# Fitting an antibody to a charged protein surface

A surface rich in glutamate, lysine and arginine is comfortable in water. A binder that covers it must replace that water with suitable polar partners, while also reaching the nonpolar patches between the charges. That is the problem posed by this site on threonylcarbamoyl-AMP synthase from a Gammaproteobacteria bacterium.

The target sequence: MDRLKEALSELKLGGVIAFPSEGVWGLGCDPNNESAVTKLLRLKQRPMDKGLILVGGTIRHMEPYIEVERYKAKLLTKWPGPHTWVVPTFSTPKWITGRNSSVAVRVSSHPVISLLCGKFGGAIVSSSANLQGETPAKSRKEVEEIFEGIKVVEGKLGILQGPTPIQEIETNNWIRKPSVL

The starting antibody Fv: VH: QVQLVESGGGVVRPGRSLRLSCAASGFTFRYKDMNWVRQAPGKGLEWVAYIRYGGREKYYRDSVKGRFTISRDDSKNTLYLQMNSLRTEDTAVYYCARENLLASDKPVYGYAMDVWGLGTTVTVSS VL: DIVMTQSPLSLSVTPGEPASISCRSSQSLLDRAGDALLDWYLQKPGHSPQLLIYLASYRASGVPDRFSGSGSGTEYTLKISRVEAEDVGVYYCMQSLQNPYTFGQGTKLEIK

Predicted starting complex, target first:
Amino acid sequence: MDRLKEALSELKLGGVIAFPSEGVWGLGCDPNNESAVTKLLRLKQRPMDKGLILVGGTIRHMEPYIEVERYKAKLLTKWPGPHTWVVPTFSTPKWITGRNSSVAVRVSSHPVISLLCGKFGGAIVSSSANLQGETPAKSRKEVEEIFEGIKVVEGKLGILQGPTPIQEIETNNWIRKPSVL
Amino acid sequence: QVQLVESGGGVVRPGRSLRLSCAASGFTFRYKDMNWVRQAPGKGLEWVAYIRYGGREKYYRDSVKGRFTISRDDSKNTLYLQMNSLRTEDTAVYYCARENLLASDKPVYGYAMDVWGLGTTVTVSS
Amino acid sequence: DIVMTQSPLSLSVTPGEPASISCRSSQSLLDRAGDALLDWYLQKPGHSPQLLIYLASYRASGVPDRFSGSGSGTEYTLKISRVEAEDVGVYYCMQSLQNPYTFGQGTKLEIK
């Protein structure tokens, strides 16, 4: 009945939830629970060697995963907001980074993500709500048709037309450019 | 109501072809992976082929690889199995099966063949 | 290919008595999450197969609670706490950890 409370319980038990984000619906789990991340990847039929995104509601949620103070001025040029930084890391679990020596991170201003991460007390894994090779879900009904029985946090997508831009913090290289208007 | 109905079975001589169809209803077919499973007379179950939703990823058992082609038409809610160069050992009842995500009240998620068709009989003999 | 071996291959049970079927795999069926990718199916006489148990121990929708699954790694068991006449048929275990999916040989359950 309280979908947020059900989702928080699922996260703490090592399950997977669905939630709205800036432009698409996402799947999320506890980033510190390897079993939970494995379940998320199995649900998506996605190889472990692909990196995952971590989302948080405040920059403090990133402290376990990146050297926040080293990059803070640059991170805050975009955060909180719909921008994913790829940041070098020595403290992010391998099941999050895959083959990479860096991690994709975002501090979101989306009200559902901010509330969810605040109540959870940390960053959450974020991956688009789709099986590998398909387009991300754009509605709650679509999420429930693809992932029957998954716990869903209620809310609306943000105003972005698709996934967030992704940029490497040390080089400024774009992995995914902002949409050109 | 969720339902799968196979058709296209028959009696053919070795070396000939058949095309099996599986009509789906009562669920969103385009989001489900699909399988063909066969059962020779008096024998156990044998997996034959798998197709991912979207239709790009396909797998076959070795004994049918190169002879059988699995495909789907999501606009018609239909799964197909094109069977070429049929052999006597391909004689079986052929089932289509939906592979679906099953979840419980615990954080457990499994894909399993939860709905099966009625089967269609293929007999390959001289 | 993962070889699935069932025992016994045939079983006669008095109604109301328990039954137990074993399934052994040639390698572990555990994924990295620790879930066992082992399903159980029942094929009643003259019918297509039906799913009973998924992930070794979870009952599919509509399956009576007298059916239970257990096991991990390479050894799995299906139990029927009290056999009823409608339970007659052939029981198959199947692994879905890797392609090709493979079934056990089947266990035929009959009523005495």

Every structure here, and every gain, loss or tie, comes from computation rather than measurement. Antibody residues carry H: for the heavy chain or L: for the light chain and are numbered sequentially along each. Target residues have no prefix. Each variant is made from, and compared with, the best design so far.

## The heavy-chain loops

H:Pro107, in CDR-H3, rests against Leu13 and makes a backbone hydrogen bond to Lys39. What happens on mutating proline H:107 to tryptophan?

Prediction: The mutation is expected to reduce affinity. The variant cannot be placed reliably on the target, so its contacts are unknown. The loop may need proline's rigidity, or may lack room for so large a ring.

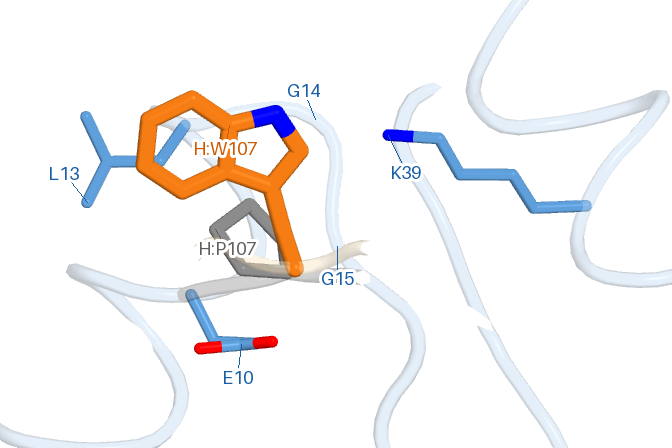
Proline H:107 to tryptophan near target Glu10, Leu13 and Lys39, with the old side chain gray, the new one orange and target residues blue. Each close-up shows one of several predicted models, with close polar atoms joined by dashes; the text goes by what most predictions agree on, which may be fewer bonds.

H:Tyr50, in CDR-H2, has no lasting contact with the target. Does changing tyrosine H:50 to isoleucine matter?

Prediction: The variant is superior by the score and becomes the best design so far. Isoleucine makes no steady contact either, but H:Arg56 gains a salt bridge to Glu134. The benefit may be indirect, through a shift in how the loop sits.

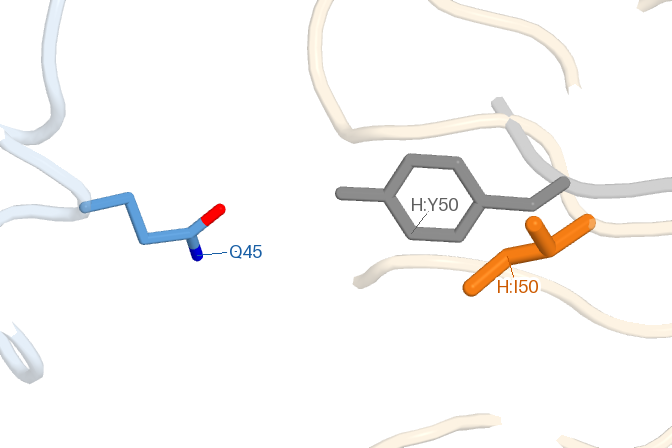
Tyrosine H:50 to isoleucine, shown with target Gln45.

In this new background, H:Asp33 of CDR-H1 only grazes Gln45. What comes of mutating aspartate H:33 to asparagine?

Prediction: Binding is predicted to improve greatly, and the mutation is kept. H:Asn33 hydrogen-bonds to Gln45, while H:Tyr53 gains packing against Gln132 and H:Tyr111 against Leu43. A neutral amide can both donate and accept hydrogen bonds, and probably costs less to bury than a carboxylate.

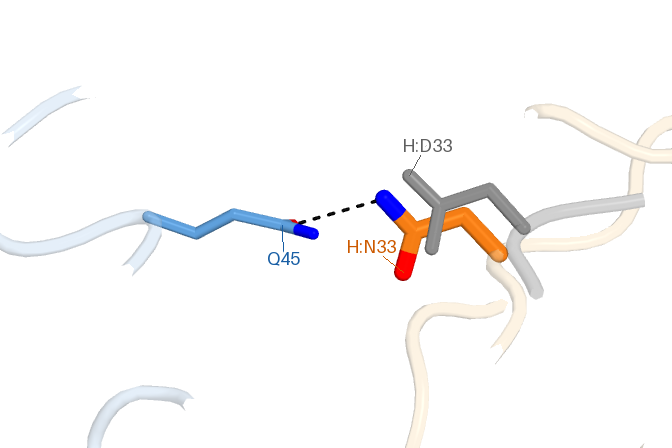
Aspartate H:33 to asparagine beside target Gln45.

H:Leu101, in CDR-H3, lies against Leu43 and Phe147. How does the design respond to changing leucine H:101 to aspartate?

Prediction: The predicted effect is strongly negative. No trustworthy pose emerges, but the chemistry suggests a cause: these nonpolar neighbors offer a charged group nothing in exchange for the water it would shed.

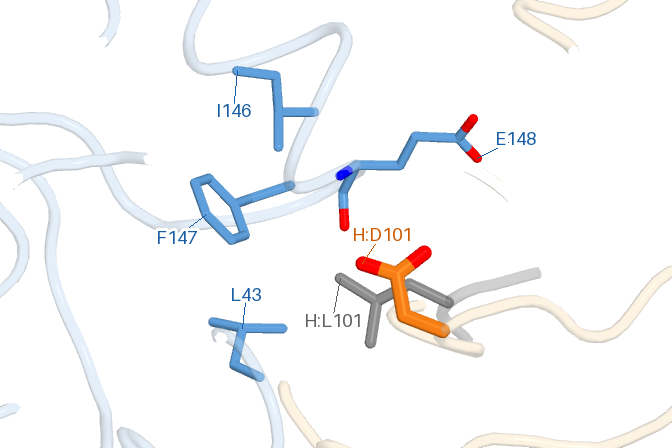
Leucine H:101 to aspartate, with target Leu43, Ile146, Phe147 and Glu148.

H:Arg52, in CDR-H2, lies along Gln45 and hydrogen-bonds to it. What follows from mutating arginine H:52 to leucine?

Prediction: This variant is far inferior by the score. Leucine still touches Gln45 but cannot hydrogen-bond to it. H:Asn33 also loses its bond to Gln45, and H:Tyr53 loses its packing there and its bond to the Gln132 backbone. A branched hydrocarbon seems to unsettle the surrounding polar network.

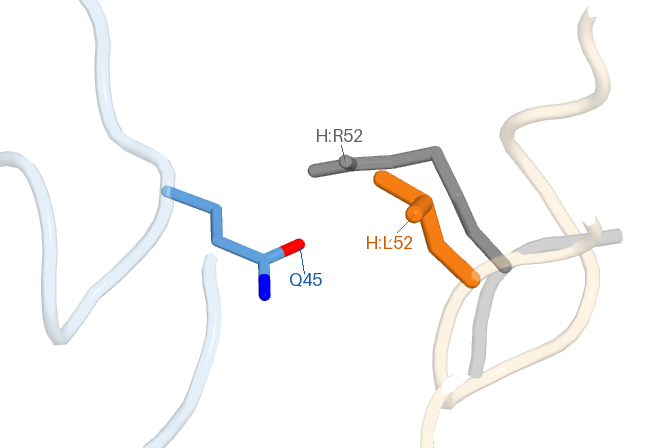
Arginine H:52 to leucine next to target Gln45.

## The CDR-H3 tyrosines and the region around Gln45

H:Tyr109 nestles among Gly15, Val16, Lys39 and Leu43. It hydrogen-bonds to Glu10 and the Val16 backbone, and its own backbone bonds to Arg42. What is the effect of changing tyrosine H:109 to asparagine?

Prediction: The mutation is predicted to impair binding severely. Asparagine retains only the backbone bond to Arg42 and the packing against Leu43, and L:Ala33 loses touch with Lys39. The shorter side chain probably cannot fill the space or reach tyrosine's polar partners.

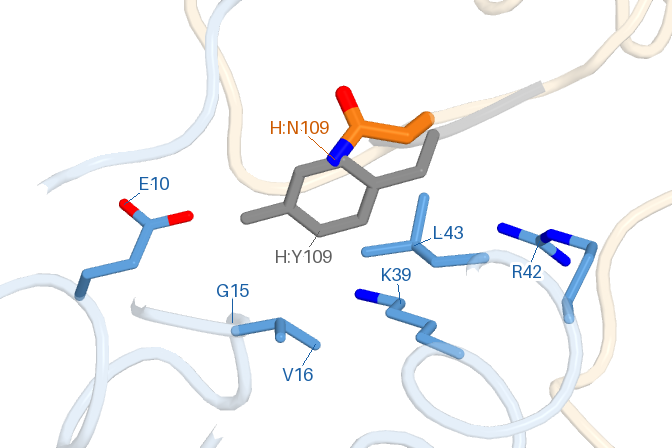
Tyrosine H:109 to asparagine among target Glu10, Gly15, Val16, Lys39, Arg42 and Leu43.

Nearby, H:Tyr111 leans on Arg42, Leu43 and Gln45 and hydrogen-bonds to the Leu43 backbone. How does tyrosine H:111 to asparagine fare?

Prediction: Affinity is expected to fall. Asparagine finds no steady partner, and other contacts go too: H:Arg52 packing against Gln45, H:Leu101 against Phe147, and the H:Tyr109 bond to Glu10. The ring may help hold its neighbors in position.

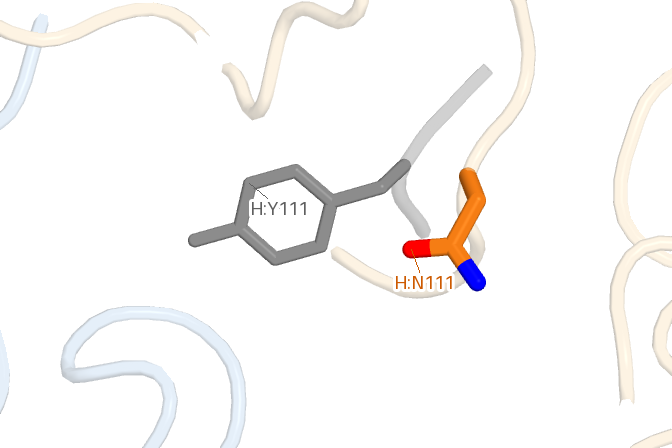
Tyrosine H:111 to asparagine, with the old binder laid onto the new pose and no target residue close enough to draw.

Back in CDR-H1, H:Asn33 holds its hydrogen bond to Gln45. What does mutating asparagine H:33 to threonine do?

Prediction: The change is predicted to be deleterious. Threonine has no stable target contact, and H:Arg52 stops packing against Gln45. Removing aspartate's charge is apparently only part of the story, since asparagine's reach and geometry also seem to count.

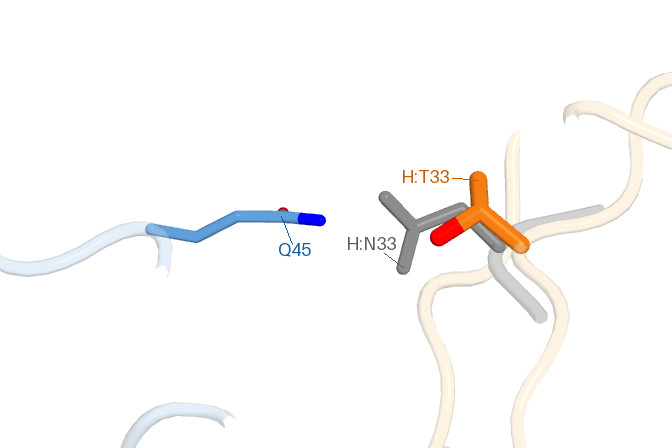
Asparagine H:33 to threonine, shown with target Gln45.

H:Tyr109 combines ring packing with side-chain hydrogen bonds to Glu10 and Val16. What happens when tyrosine H:109 to phenylalanine removes just the hydroxyl?

Prediction: The variant is inferior by the score. Phenylalanine keeps the backbone bond to Arg42 and touches Leu43 and Ile150, but the contacts with Glu10, Gly15, Val16 and Lys39 disappear. L:Arg32 also loses packing against Thr38, and L:Ala33 against Lys39. The hydroxyl likely anchors the ring in place.

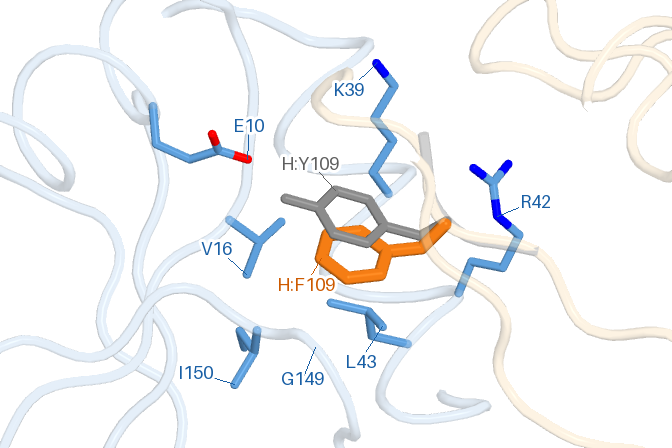
Tyrosine H:109 to phenylalanine, with target Glu10, Val16, Arg42, Leu43 and Ile150.

## CDR-L1 and the heavy-chain face

L:Arg32, in CDR-L1, forms a salt bridge with Glu34 and touches Thr38 and Met48. What results from mutating arginine L:32 to proline?

Prediction: The mutation is predicted to be neutral and is not carried forward. Proline keeps only the Thr38 contact. The salt bridge may contribute little overall, as is common when water competes for the charges.

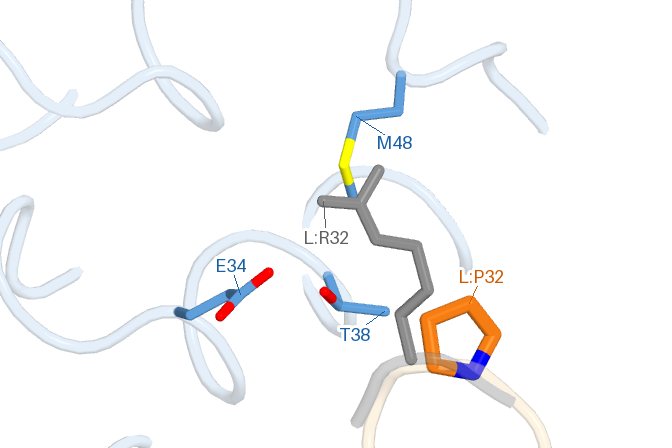
Arginine L:32 to proline near target Glu34, Thr38 and Met48.

H:Lys106, in CDR-H3, has no consistent partner on the target. Does changing lysine H:106 to glycine make a difference?

Prediction: Expected affinity is about the same, so lysine stays. Glycine likewise has no steady contact, though H:Pro107 now touches Glu10. H:Tyr53 trades its contacts with Gln45 and Gln132 for packing against Ile146 and a bond to the Leu131 backbone. These shifts may roughly cancel.

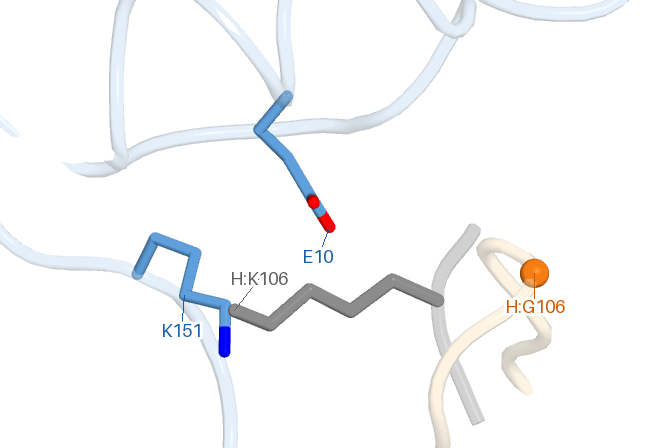
Lysine H:106 to glycine, with target Glu10 and Lys151.

L:Leu37, in CDR-L1, just brushes Arg42. What is the outcome of leucine L:37 to phenylalanine?

Prediction: The mutation is predicted to be beneficial and joins the best design so far. Phenylalanine packs against Arg42, although L:Ala33 loses its backbone hydrogen bond to Ser35. An aromatic face suits arginine's flat, positively charged group, which may explain the gain.

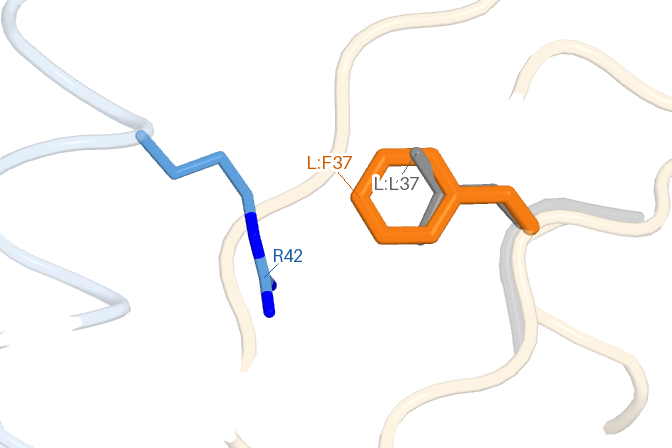
Leucine L:37 to phenylalanine beside target Arg42.

With L:Phe37 in place, H:Tyr109 still bonds to Glu10, Val16 and Arg42 and keeps its ring packing. How does tyrosine H:109 to phenylalanine fare in this background?

Prediction: The predicted effect is again negative. Only the backbone bond to Arg42 and the packing against Leu43 remain, supporting the idea that the hydroxyl helps seat the ring.

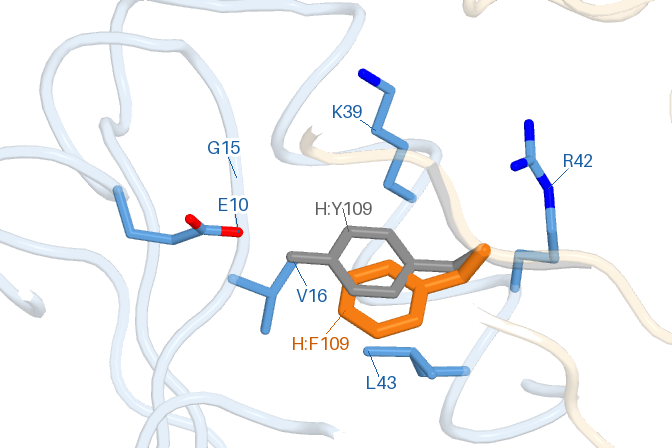
Tyrosine H:109 to phenylalanine among target Glu10, Gly15, Val16, Lys39, Arg42 and Leu43.

H:Arg52 still touches and hydrogen-bonds to Gln45. What about mutating arginine H:52 to lysine?

Prediction: The two are about level by the score, and arginine is retained. Lysine scarcely reaches Gln45, so the direct hydrogen bond appears dispensable. Set beside the leucine result, this suggests that a long, positively charged side chain is what matters.

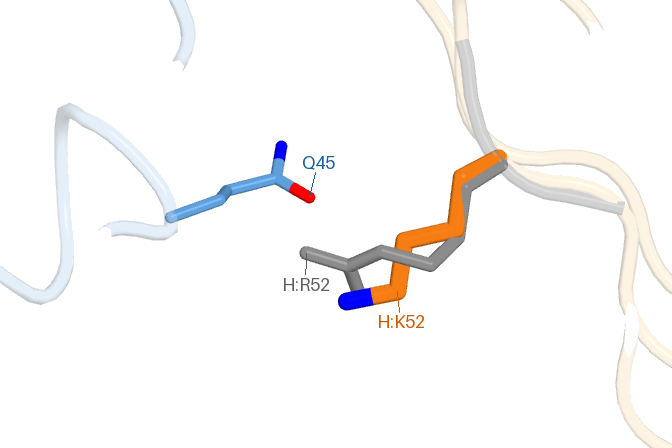
Arginine H:52 to lysine, shown with target Gln45.

L:Ala33, in CDR-L1, sits against the helical residues Ser35, Thr38 and Lys39. What does changing alanine L:33 to aspartate bring?

Prediction: The mutation is expected to reduce affinity. Aspartate keeps the Thr38 contact and forms a salt bridge with Arg42, but leaves Ser35 and Lys39. Elsewhere, H:Tyr31 gains a hydrogen bond to Glu142, H:Asn100 bonds to Glu148, and H:Pro107 touches Gly15. These gains do not explain the outcome. One possibility is charge crowding, since L:Asp31 and L:Asp35 already pair with Arg42.

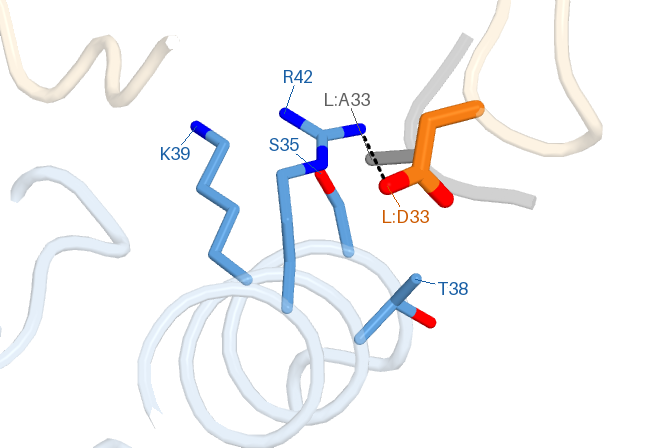
Alanine L:33 to aspartate near target Ser35, Thr38, Lys39 and Arg42.

## The whole interface

The best design overall combines tyrosine H:50 to isoleucine, aspartate H:33 to asparagine and leucine L:37 to phenylalanine. It is far superior to the start by the score, and its interface is modelled with confidence.

Its sequence: VH: QVQLVESGGGVVRPGRSLRLSCAASGFTFRYKNMNWVRQAPGKGLEWVAIIRYGGREKYYRDSVKGRFTISRDDSKNTLYLQMNSLRTEDTAVYYCARENLLASDKPVYGYAMDVWGLGTTVTVSS VL: DIVMTQSPLSLSVTPGEPASISCRSSQSLLDRAGDAFLDWYLQKPGHSPQLLIYLASYRASGVPDRFSGSGSGTEYTLKISRVEAEDVGVYYCMQSLQNPYTFGQGTKLEIK

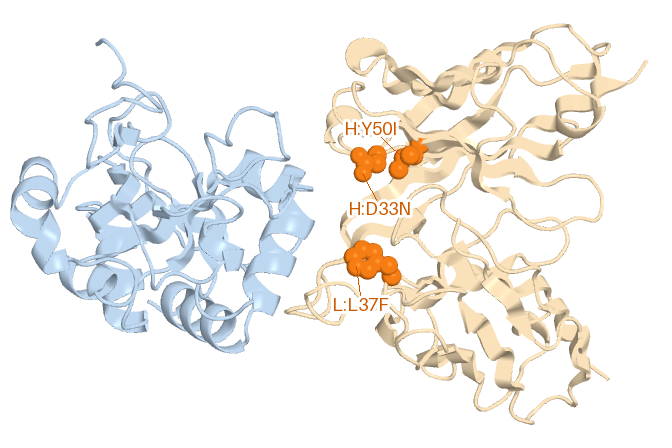
The final complex, with the target pale blue, the binder pale orange and the side chains that differ from the start as orange spheres.

The predictions favor a binder that grips the area around Leu43 with CDR-H3: nonpolar leucine at H:101, proline at H:107, and tyrosines at H:109 and H:111, with the H:109 hydroxyl intact. Around Gln45 they favor a neutral amide at H:33 and arginine or lysine at H:52, with isoleucine preferred to tyrosine at H:50 despite making no steady contact. Arg42, already paired with light-chain aspartates, is better served by an aromatic ring at L:37 than by another acid at L:33.

Positions L:32 and H:106 tolerate the mutations tried. The predictions argue against putting charge on the Leu43 and Phe147 patch, shrinking either of these tyrosines, placing tryptophan at H:107, or bringing leucine into the polar network at H:52.